Nanobody design against bacterial pyruvate kinase

The target was a bacterial pyruvate kinase, possibly a single domain of it.

Target sequence: MFGTIDRFEEEFAVVEFDDRKVVNILKNKLPKEAKEGDVLKFHHDIITIDYKETEKRKREIEDLTKDLFE

Starting nanobody, numbered sequentially along the chain: QVQLVESGGGVVQPGRSLRLSCAASGFLRGPHVLGWYRQAPGKQRELVASIISFNGKTNYADSVKGRFTISRDNSKNTMYLQMNSLKPEDTAVYYCATFTRRNGITDDYWGQGTQVTVSS

The two are predicted to dock like this:
Amino acid sequence: MFGTIDRFEEEFAVVEFDDRKVVNILKNKLPKEAKEGDVLKFHHDIITIDYKETEKRKREIEDLTKDLFE
Amino acid sequence: QVQLVESGGGVVQPGRSLRLSCAASGFLRGPHVLGWYRQAPGKQRELVASIISFNGKTNYADSVKGRFTISRDNSKNTMYLQMNSLKPEDTAVYYCATFTRRNGITDDYWGQGTQVTVSS
Repeated sequence: MFGTIDRFEEEFAVVEFDDRKVVNILKNKLPKEAKEGDVLKFHHDIITIDYKETEKRKREIEDLTKDLFE
Repeated sequence: QVQLVESGGGVVQPGRSLRLSCAASGFLRGPHVLGWYRQAPGKQRELVASIISFNGKTNYADSVKGRFTISRDNSKNTMYLQMNSLKPEDTAVYYCATFTRRNGITDDYWGQGTQVTVSS
């Protein structure tokens, strides 16, 4: 299950899952290096950053920027 | 639902500066592009500047490079366009917009626009 960090609030991250659910997750449950836009992989109670999926989604946005100027 | 509201437009003399703001409400999900477009009378709408949400990378139309600066304040969910050395040809309605794309599908959201007029 993948979720994307939309933003950070004072005590939690707002995470949108691929099924469109939005969940607040306490910052202390996330990897310390987690940033806005990172794709989180949820496996039981363990939350990790999926760097491959994160990079794929970020590259799609970079490509979109090129299309917007062309 | 995402809503965008522009402000800061007005009438100014050539050579002066204006700062446009775009306030976003609602959730902006995941990676996205924020942009400023403009449309002058009788012309097609053109992209003026863009900024990528997750790395801050900017792009500018050649006609505004060195004069306009796009920026973002993550804490306020607000985007800005600083317009310096304004010229009469910068006269247009300026729109803020945000775009997302995932698996080839692009979604877009637009503000209603703010008028910028540069004249003597």

All structures and binding outcomes described here were predicted by computation, not measured in a laboratory.

The first round made R102K on the binder, and predicted binding was flat against the starting design. Lysine kept this CDR3 position's salt bridge to the target's Asp18 and still lay near the like-charged Arg57, now resting against it. The binder's Asn103 gained a hydrogen bond to target Lys56. Exchanging one positive side chain for another probably left attraction and repulsion in much the same balance.

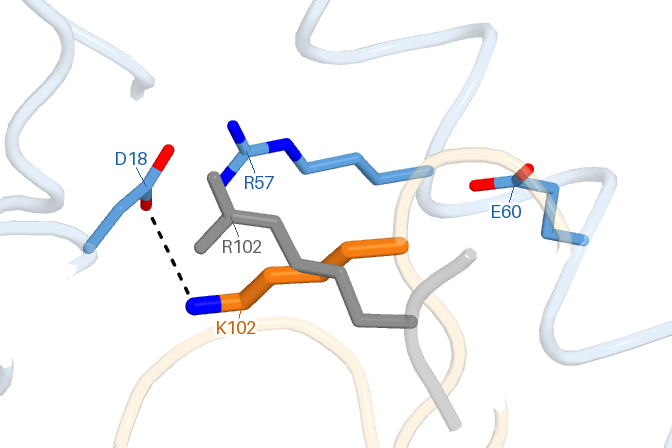
R102K is shown with the old side chain in gray, the new one in orange, and target residues Asp18, Arg57 and Glu60 in blue. The close-ups each come from a single predicted structure, whose polar contacts are dashed; only those that persist from model to model count as bonds in the text.

In round two, T100W yielded a binder expected to grip the target about as firmly as the best design so far, still the starting sequence. Thr100 in CDR3 only grazed the target's Ile61 and Leu64, and tryptophan did the same. Its much larger hydrophobic surface apparently found nothing more to cover.

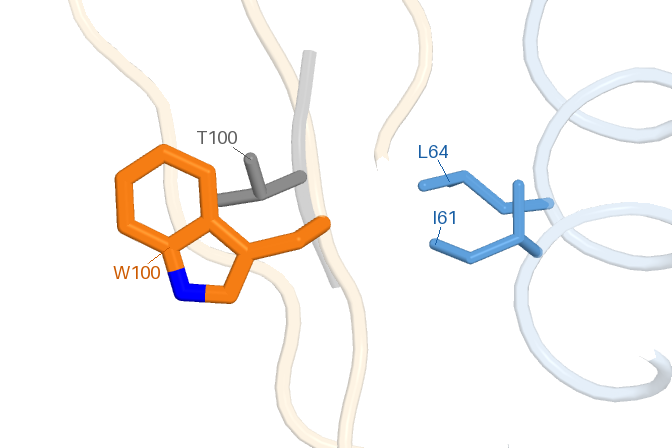
T100W is shown beside target residues Ile61 and Leu64.

The predicted outcome for R102H in round three, compared with the best design so far, was a wash. Histidine gave up the salt bridge to target Asp18 and lay against Arg57 without the like-charge pairing, while binder Asn103 again reached target Lys56. Since histidine is mostly neutral, the lost attraction may have been offset by reduced repulsion.

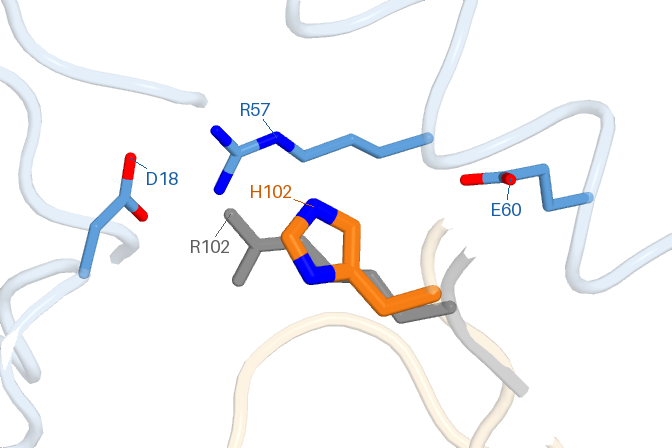
R102H appears with the target's Asp18, Arg57 and Glu60.

Round four placed F54M on the binder, and predicted binding fell relative to the best design so far. Phe54 in CDR2 had rested against Lys58 and Ile61 on the target's helix. Methionine could not be placed reliably, so its contacts were unknown. A rigid aromatic ring may suit that surface better than a flexible chain, and Phe54 stayed.

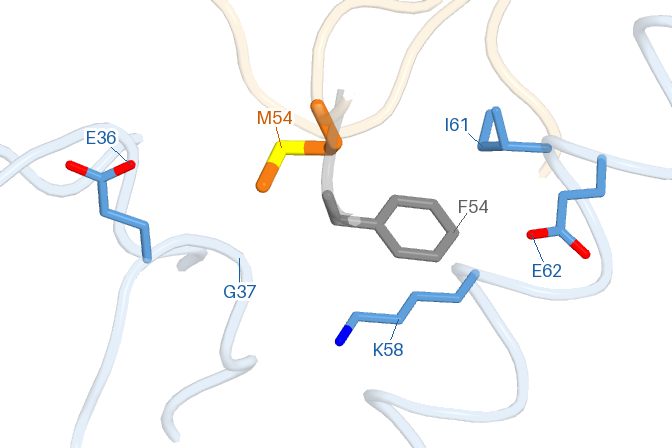
F54M is shown near target residues Lys58, Ile61 and Glu62.

V33W, in round five, gave a binder modelled to hold the target about as tightly as the best design so far. Val33 in CDR1 touched target Leu64 and Leu68, whereas tryptophan touched Thr65 and Leu68. Binder Pro31 shifted from target Ile61 to Lys58, and binder Phe27 and Asn55 reached target Asp6 and Glu62, respectively. The extra bulk seemed to rearrange the interface without improving it.

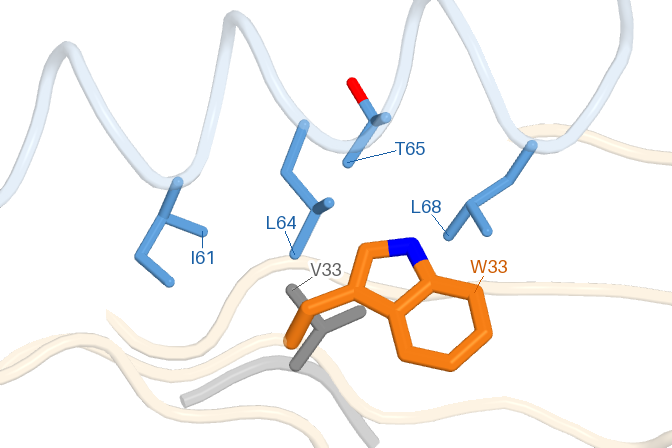
V33W is drawn with the target's Ile61, Leu64, Thr65 and Leu68.

For R29H in round six, the computed result against the best design so far was a draw. Arg29 in CDR1 had a salt bridge to target Glu16 and a backbone hydrogen bond to Asp6, but sat near the positive Arg20. Histidine instead touched and hydrogen-bonded to both Glu16 and Arg20, plausibly an even trade of polar interactions.

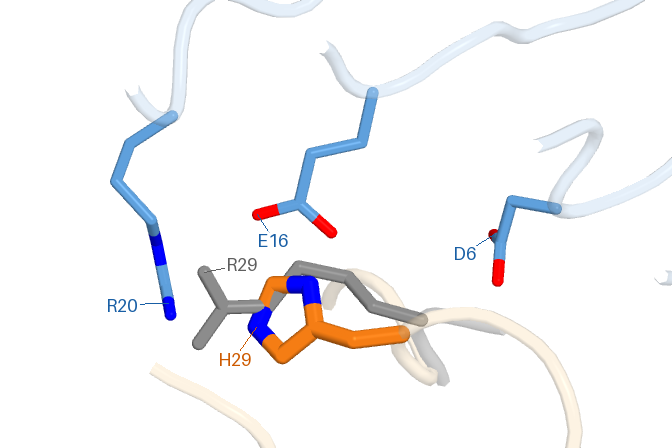
R29H is shown among target residues Asp6, Glu16 and Arg20.

With N59L on the binder in round seven, predicted binding stayed level with the best design so far. Asparagine and leucine at this CDR2 position both leaned on the target's Phe69, and binder Pro31 added contact with target Lys58. Leucine is a natural partner for an aromatic ring, but its greater hydrophobicity brought no evident benefit here.

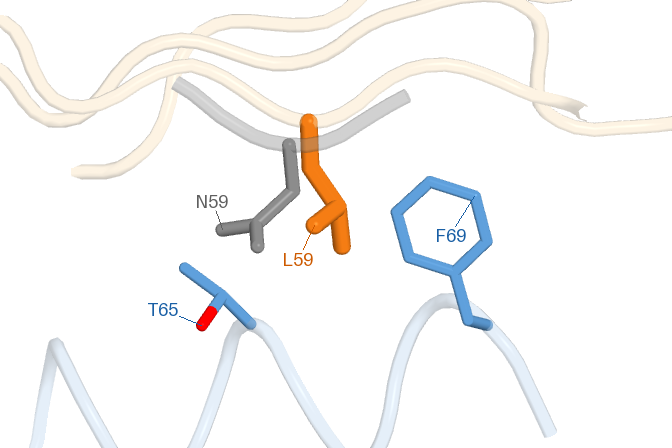
N59L appears beside the target's Thr65 and Phe69.

In round eight, L28I produced a binder predicted to grip about as firmly as the best design so far. Both isomers at this CDR1 position merely brushed target Asp6, a charged residue with little to offer either, although binder Phe99 picked up target Leu64. The starting sequence remained in place.

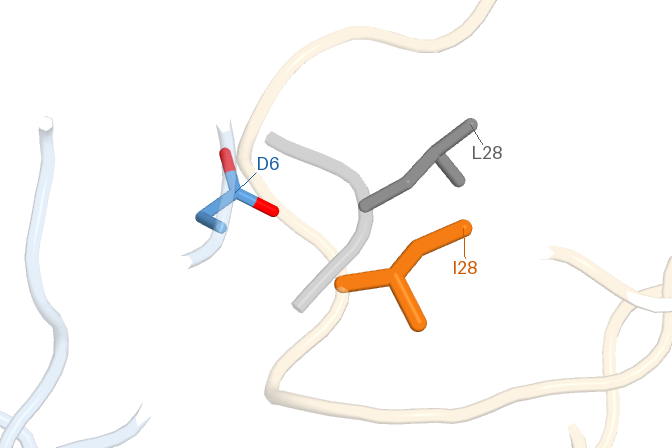
L28I is shown next to target residue Asp6.

The predicted outcome for P31L in round nine, set against the best design so far, was a gain. Pro31 in CDR1 had contacted target Ile61, while leucine reached Thr4, Gly37, Arg57 and Lys58, spanning the target's strands and helix. Binder Phe27 also met target Glu16, and binder Arg29 settled against Asp6 and Arg7. The longer hydrophobic side chain probably filled space that proline could not. P31L was carried forward.

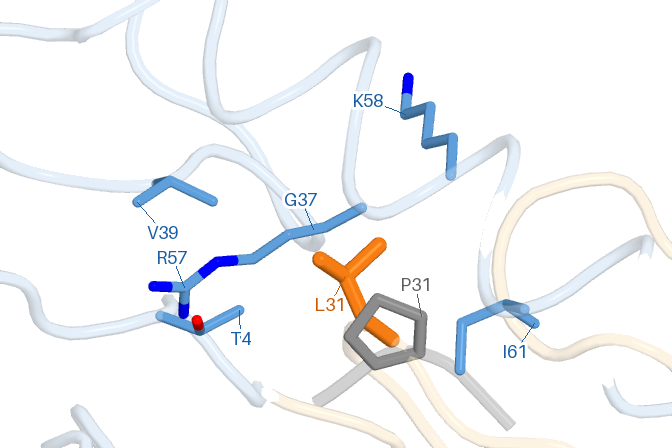
P31L is drawn with target residues Thr4, Gly37, Val39, Arg57, Lys58 and Ile61.

Round ten introduced N103G, and computed binding was flat against the best design so far. In the Leu31 background, Asn103 in CDR3 only skimmed target Glu53 and Glu60, and glycine skimmed Glu60. Binder Arg102 moved its salt bridge from target Glu16 to Asp18, and binder Leu31 gained target Ile61. The asparagine side chain appeared to contribute little, and the mutation was not kept.

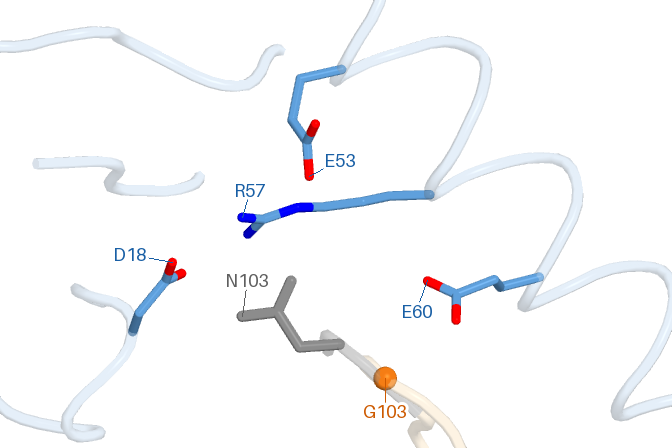
N103G is shown with the target's Asp18, Glu53, Arg57 and Glu60.

In round eleven, K57V/R102L yielded a binder expected to grip the target more firmly than the best design so far. Binder position 57, in CDR2, made no lasting target contact as lysine or valine. Arg102 had formed a salt bridge to target Glu16 and touched Asp18, but lay near the like-charged Arg20. Leucine nestled against target Asp18 and Arg57. Meanwhile, binder Arg29 left target Asp6, Arg7 and Glu36 to pair with Glu16, close to Arg20, and binder Leu31 gained target Ile61.

An uncharged side chain at 102 may fit well against this patch of mixed charges, but neither mutation was tested alone, so the credit could not be divided. Both were carried forward.

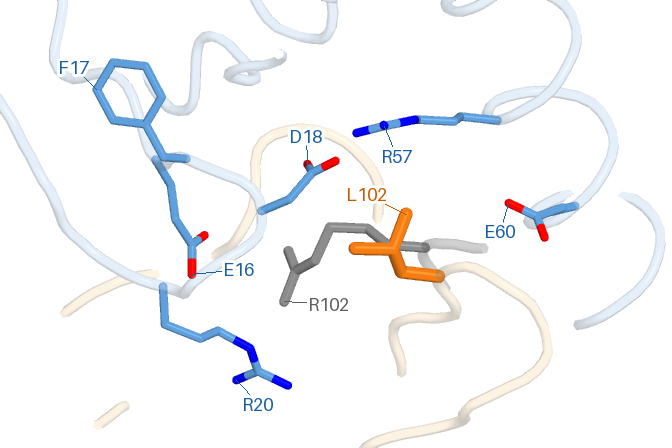
R102L is shown among target residues Glu16, Asp18, Arg20 and Arg57.

The modelled result for N55D in round twelve, relative to the best design so far, was a wash. Asn55 in CDR2 had scarcely reached target Glu62, and aspartate put a negative charge near that glutamate. Binder Gly104 gained a backbone hydrogen bond to target Glu60. The repulsion may have been weak or compensated, and Asn55 was retained.

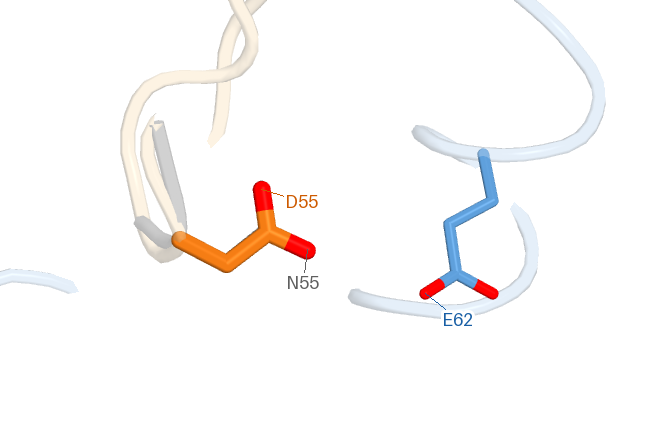
N55D appears next to the target's Glu62.

Round thirteen made F99Y on the binder, and predicted binding went down from the best design so far. Either ring at this CDR3 position lay against target Leu68, and binder Val33 and Ile52 even gained contact with target Thr65. The contacts did not explain the loss, though a hydroxyl could be costly to bury in hydrophobic surroundings. Phe99 stayed.

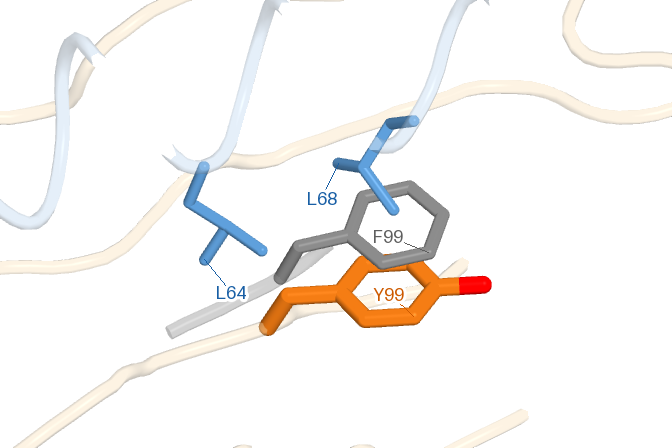
F99Y is drawn beside target residues Leu64 and Leu68.

R101T/G104H, in round fourteen, gave a binder predicted to hold the target less firmly than the best design so far. Arg101 in CDR3 had lain along target Leu64 and formed a salt bridge to Asp67, whereas threonine touched Arg57, Glu60 and Ile61. Position 104 had no stable target contact before or after. Binder Arg29 switched its salt bridge from target Glu16 to Glu36, and binder Leu31 lost target Ile61. Losing the Asp67 pairing was a plausible cause, but replacing a flexible glycine could also have strained the loop. Neither mutation was kept.

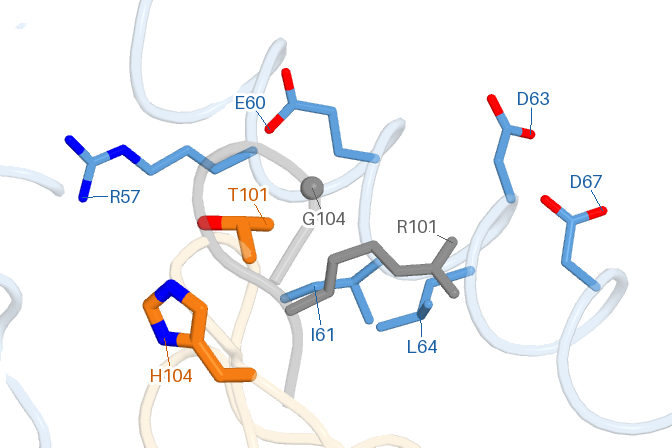
R101T/G104H is shown with the target's Arg57, Glu60, Ile61, Leu64 and Asp67.

For R29V in round fifteen, the predicted outcome against the best design so far was a loss. Arginine's contacts with target Glu16 and Arg20, including the Glu16 salt bridge, gave way to a faint touch on Asp6. New hydrogen bonds from binder Asn103 and Gly104 to target Lys56 and Glu60 did not compensate. A short, beta-branched residue may fit this part of CDR1 poorly, and valine was set aside.

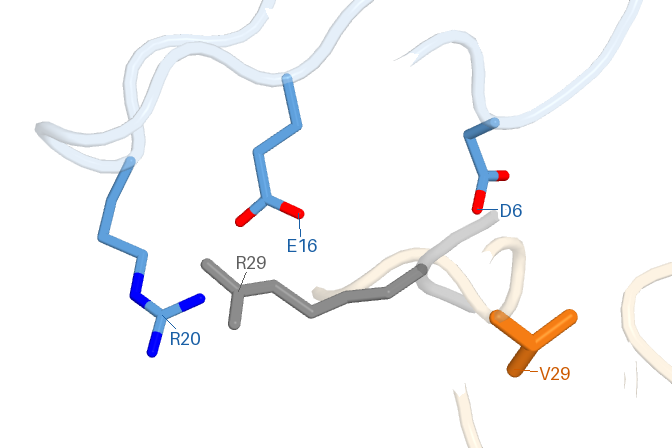
R29V appears with target residues Asp6, Glu16 and Arg20.

Round sixteen put L31T on the binder, and predicted binding fell far below the best design so far. Leucine had fitted against target Gly37, Arg57, Lys58 and Ile61, while threonine only grazed Thr4, Gly37 and Ile61. Binder Gly30 also lost its backbone hydrogen bond to target Asp6, although binder Arg72 gained a salt bridge to Glu36. The smaller, polar side chain probably left the space between strands and helix underfilled. Leu31 stayed.

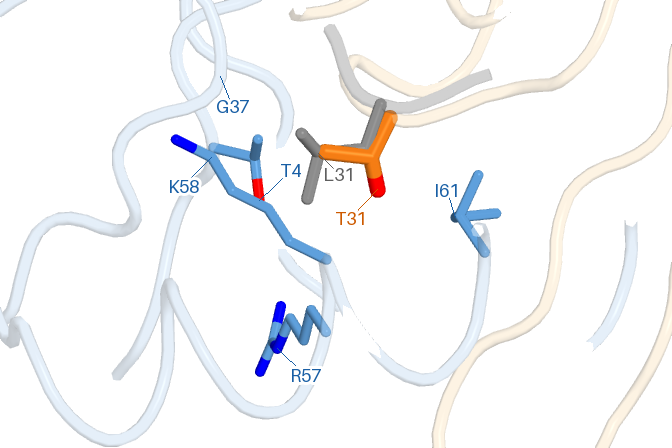
L31T is drawn with the target's Thr4, Gly37, Arg57, Lys58 and Ile61.

In round seventeen, R29F yielded a binder modelled to grip the target more firmly than the best design so far. Position 29 lost both its salt bridge to target Glu16 and its like-charge approach to Arg20, and made a backbone hydrogen bond to Asp6. Binder Phe27 now met target Arg20, while binder Leu28 touched Asp6 and formed a backbone hydrogen bond to Glu16. Binder Leu31 lost target Lys58, and binder Asp107 lost its salt bridge to Arg20.

The ring had no clear contact of its own, so the benefit may have come from reseating CDR1 in a way that valine, and histidine in the earlier background, had not. R29F was kept.

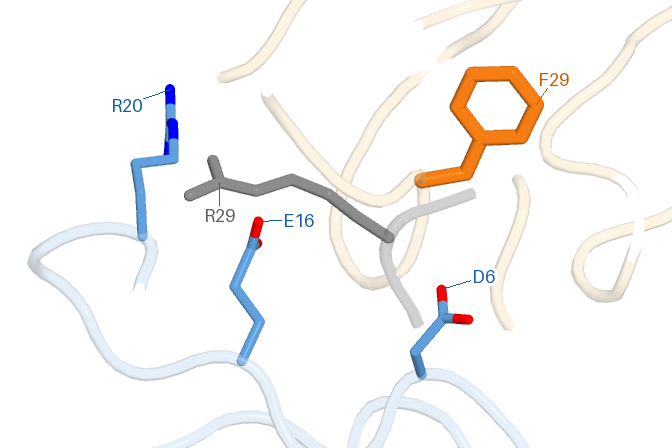
R29F is shown near target residues Asp6, Glu16 and Arg20.

The best design overall carried R29F/P31L/K57V/R102L. It was predicted to bind far better than the starting nanobody, and its interface was modelled with confidence.

Final sequence: QVQLVESGGGVVQPGRSLRLSCAASGFLFGLHVLGWYRQAPGKQRELVASIISFNGVTNYADSVKGRFTISRDNSKNTMYLQMNSLKPEDTAVYYCATFTRLNGITDDYWGQGTQVTVSS

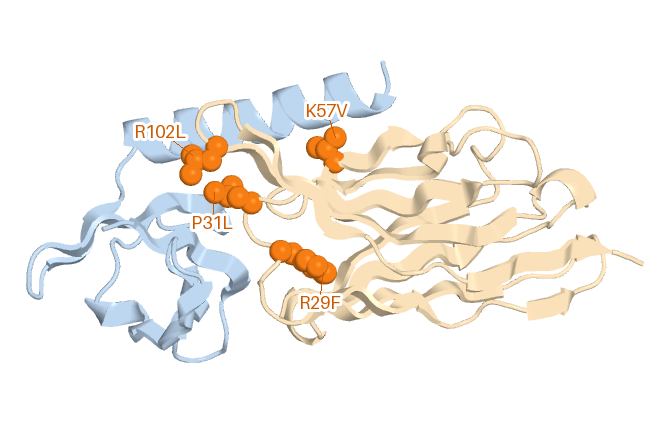
The whole final complex is shown with the target in pale blue, the binder in pale orange, and the side chains that differ from the start as orange spheres.

Taken together, the predictions favored hydrophobic cover along the target's helix, with CDR1 backbone hydrogen bonds to Asp6 and Glu16 on its strands. The clearest preference was for leucine at binder position 31, between the two surfaces, where proline did worse and threonine far worse. Along the helix, they favored binder Phe54 against target Lys58 and Ile61, and binder Phe99 against Leu64 and Leu68. The binder's Val33, Leu47, Ile52 and Asn59 completed that cover as far as target Phe69.

Near the target's mixed charges, the predictions favored phenylalanine at binder position 29 and leucine at 102, the latter tested only with Val57. Binder Arg101, paired with target Asp67, looked worth keeping, though that evidence also came from a double mutation. The changes to avoid were valine at 29, threonine at 31, methionine at 54, tyrosine at 99 and R101T/G104H, while added bulk at 33 or 100 brought no predicted benefit.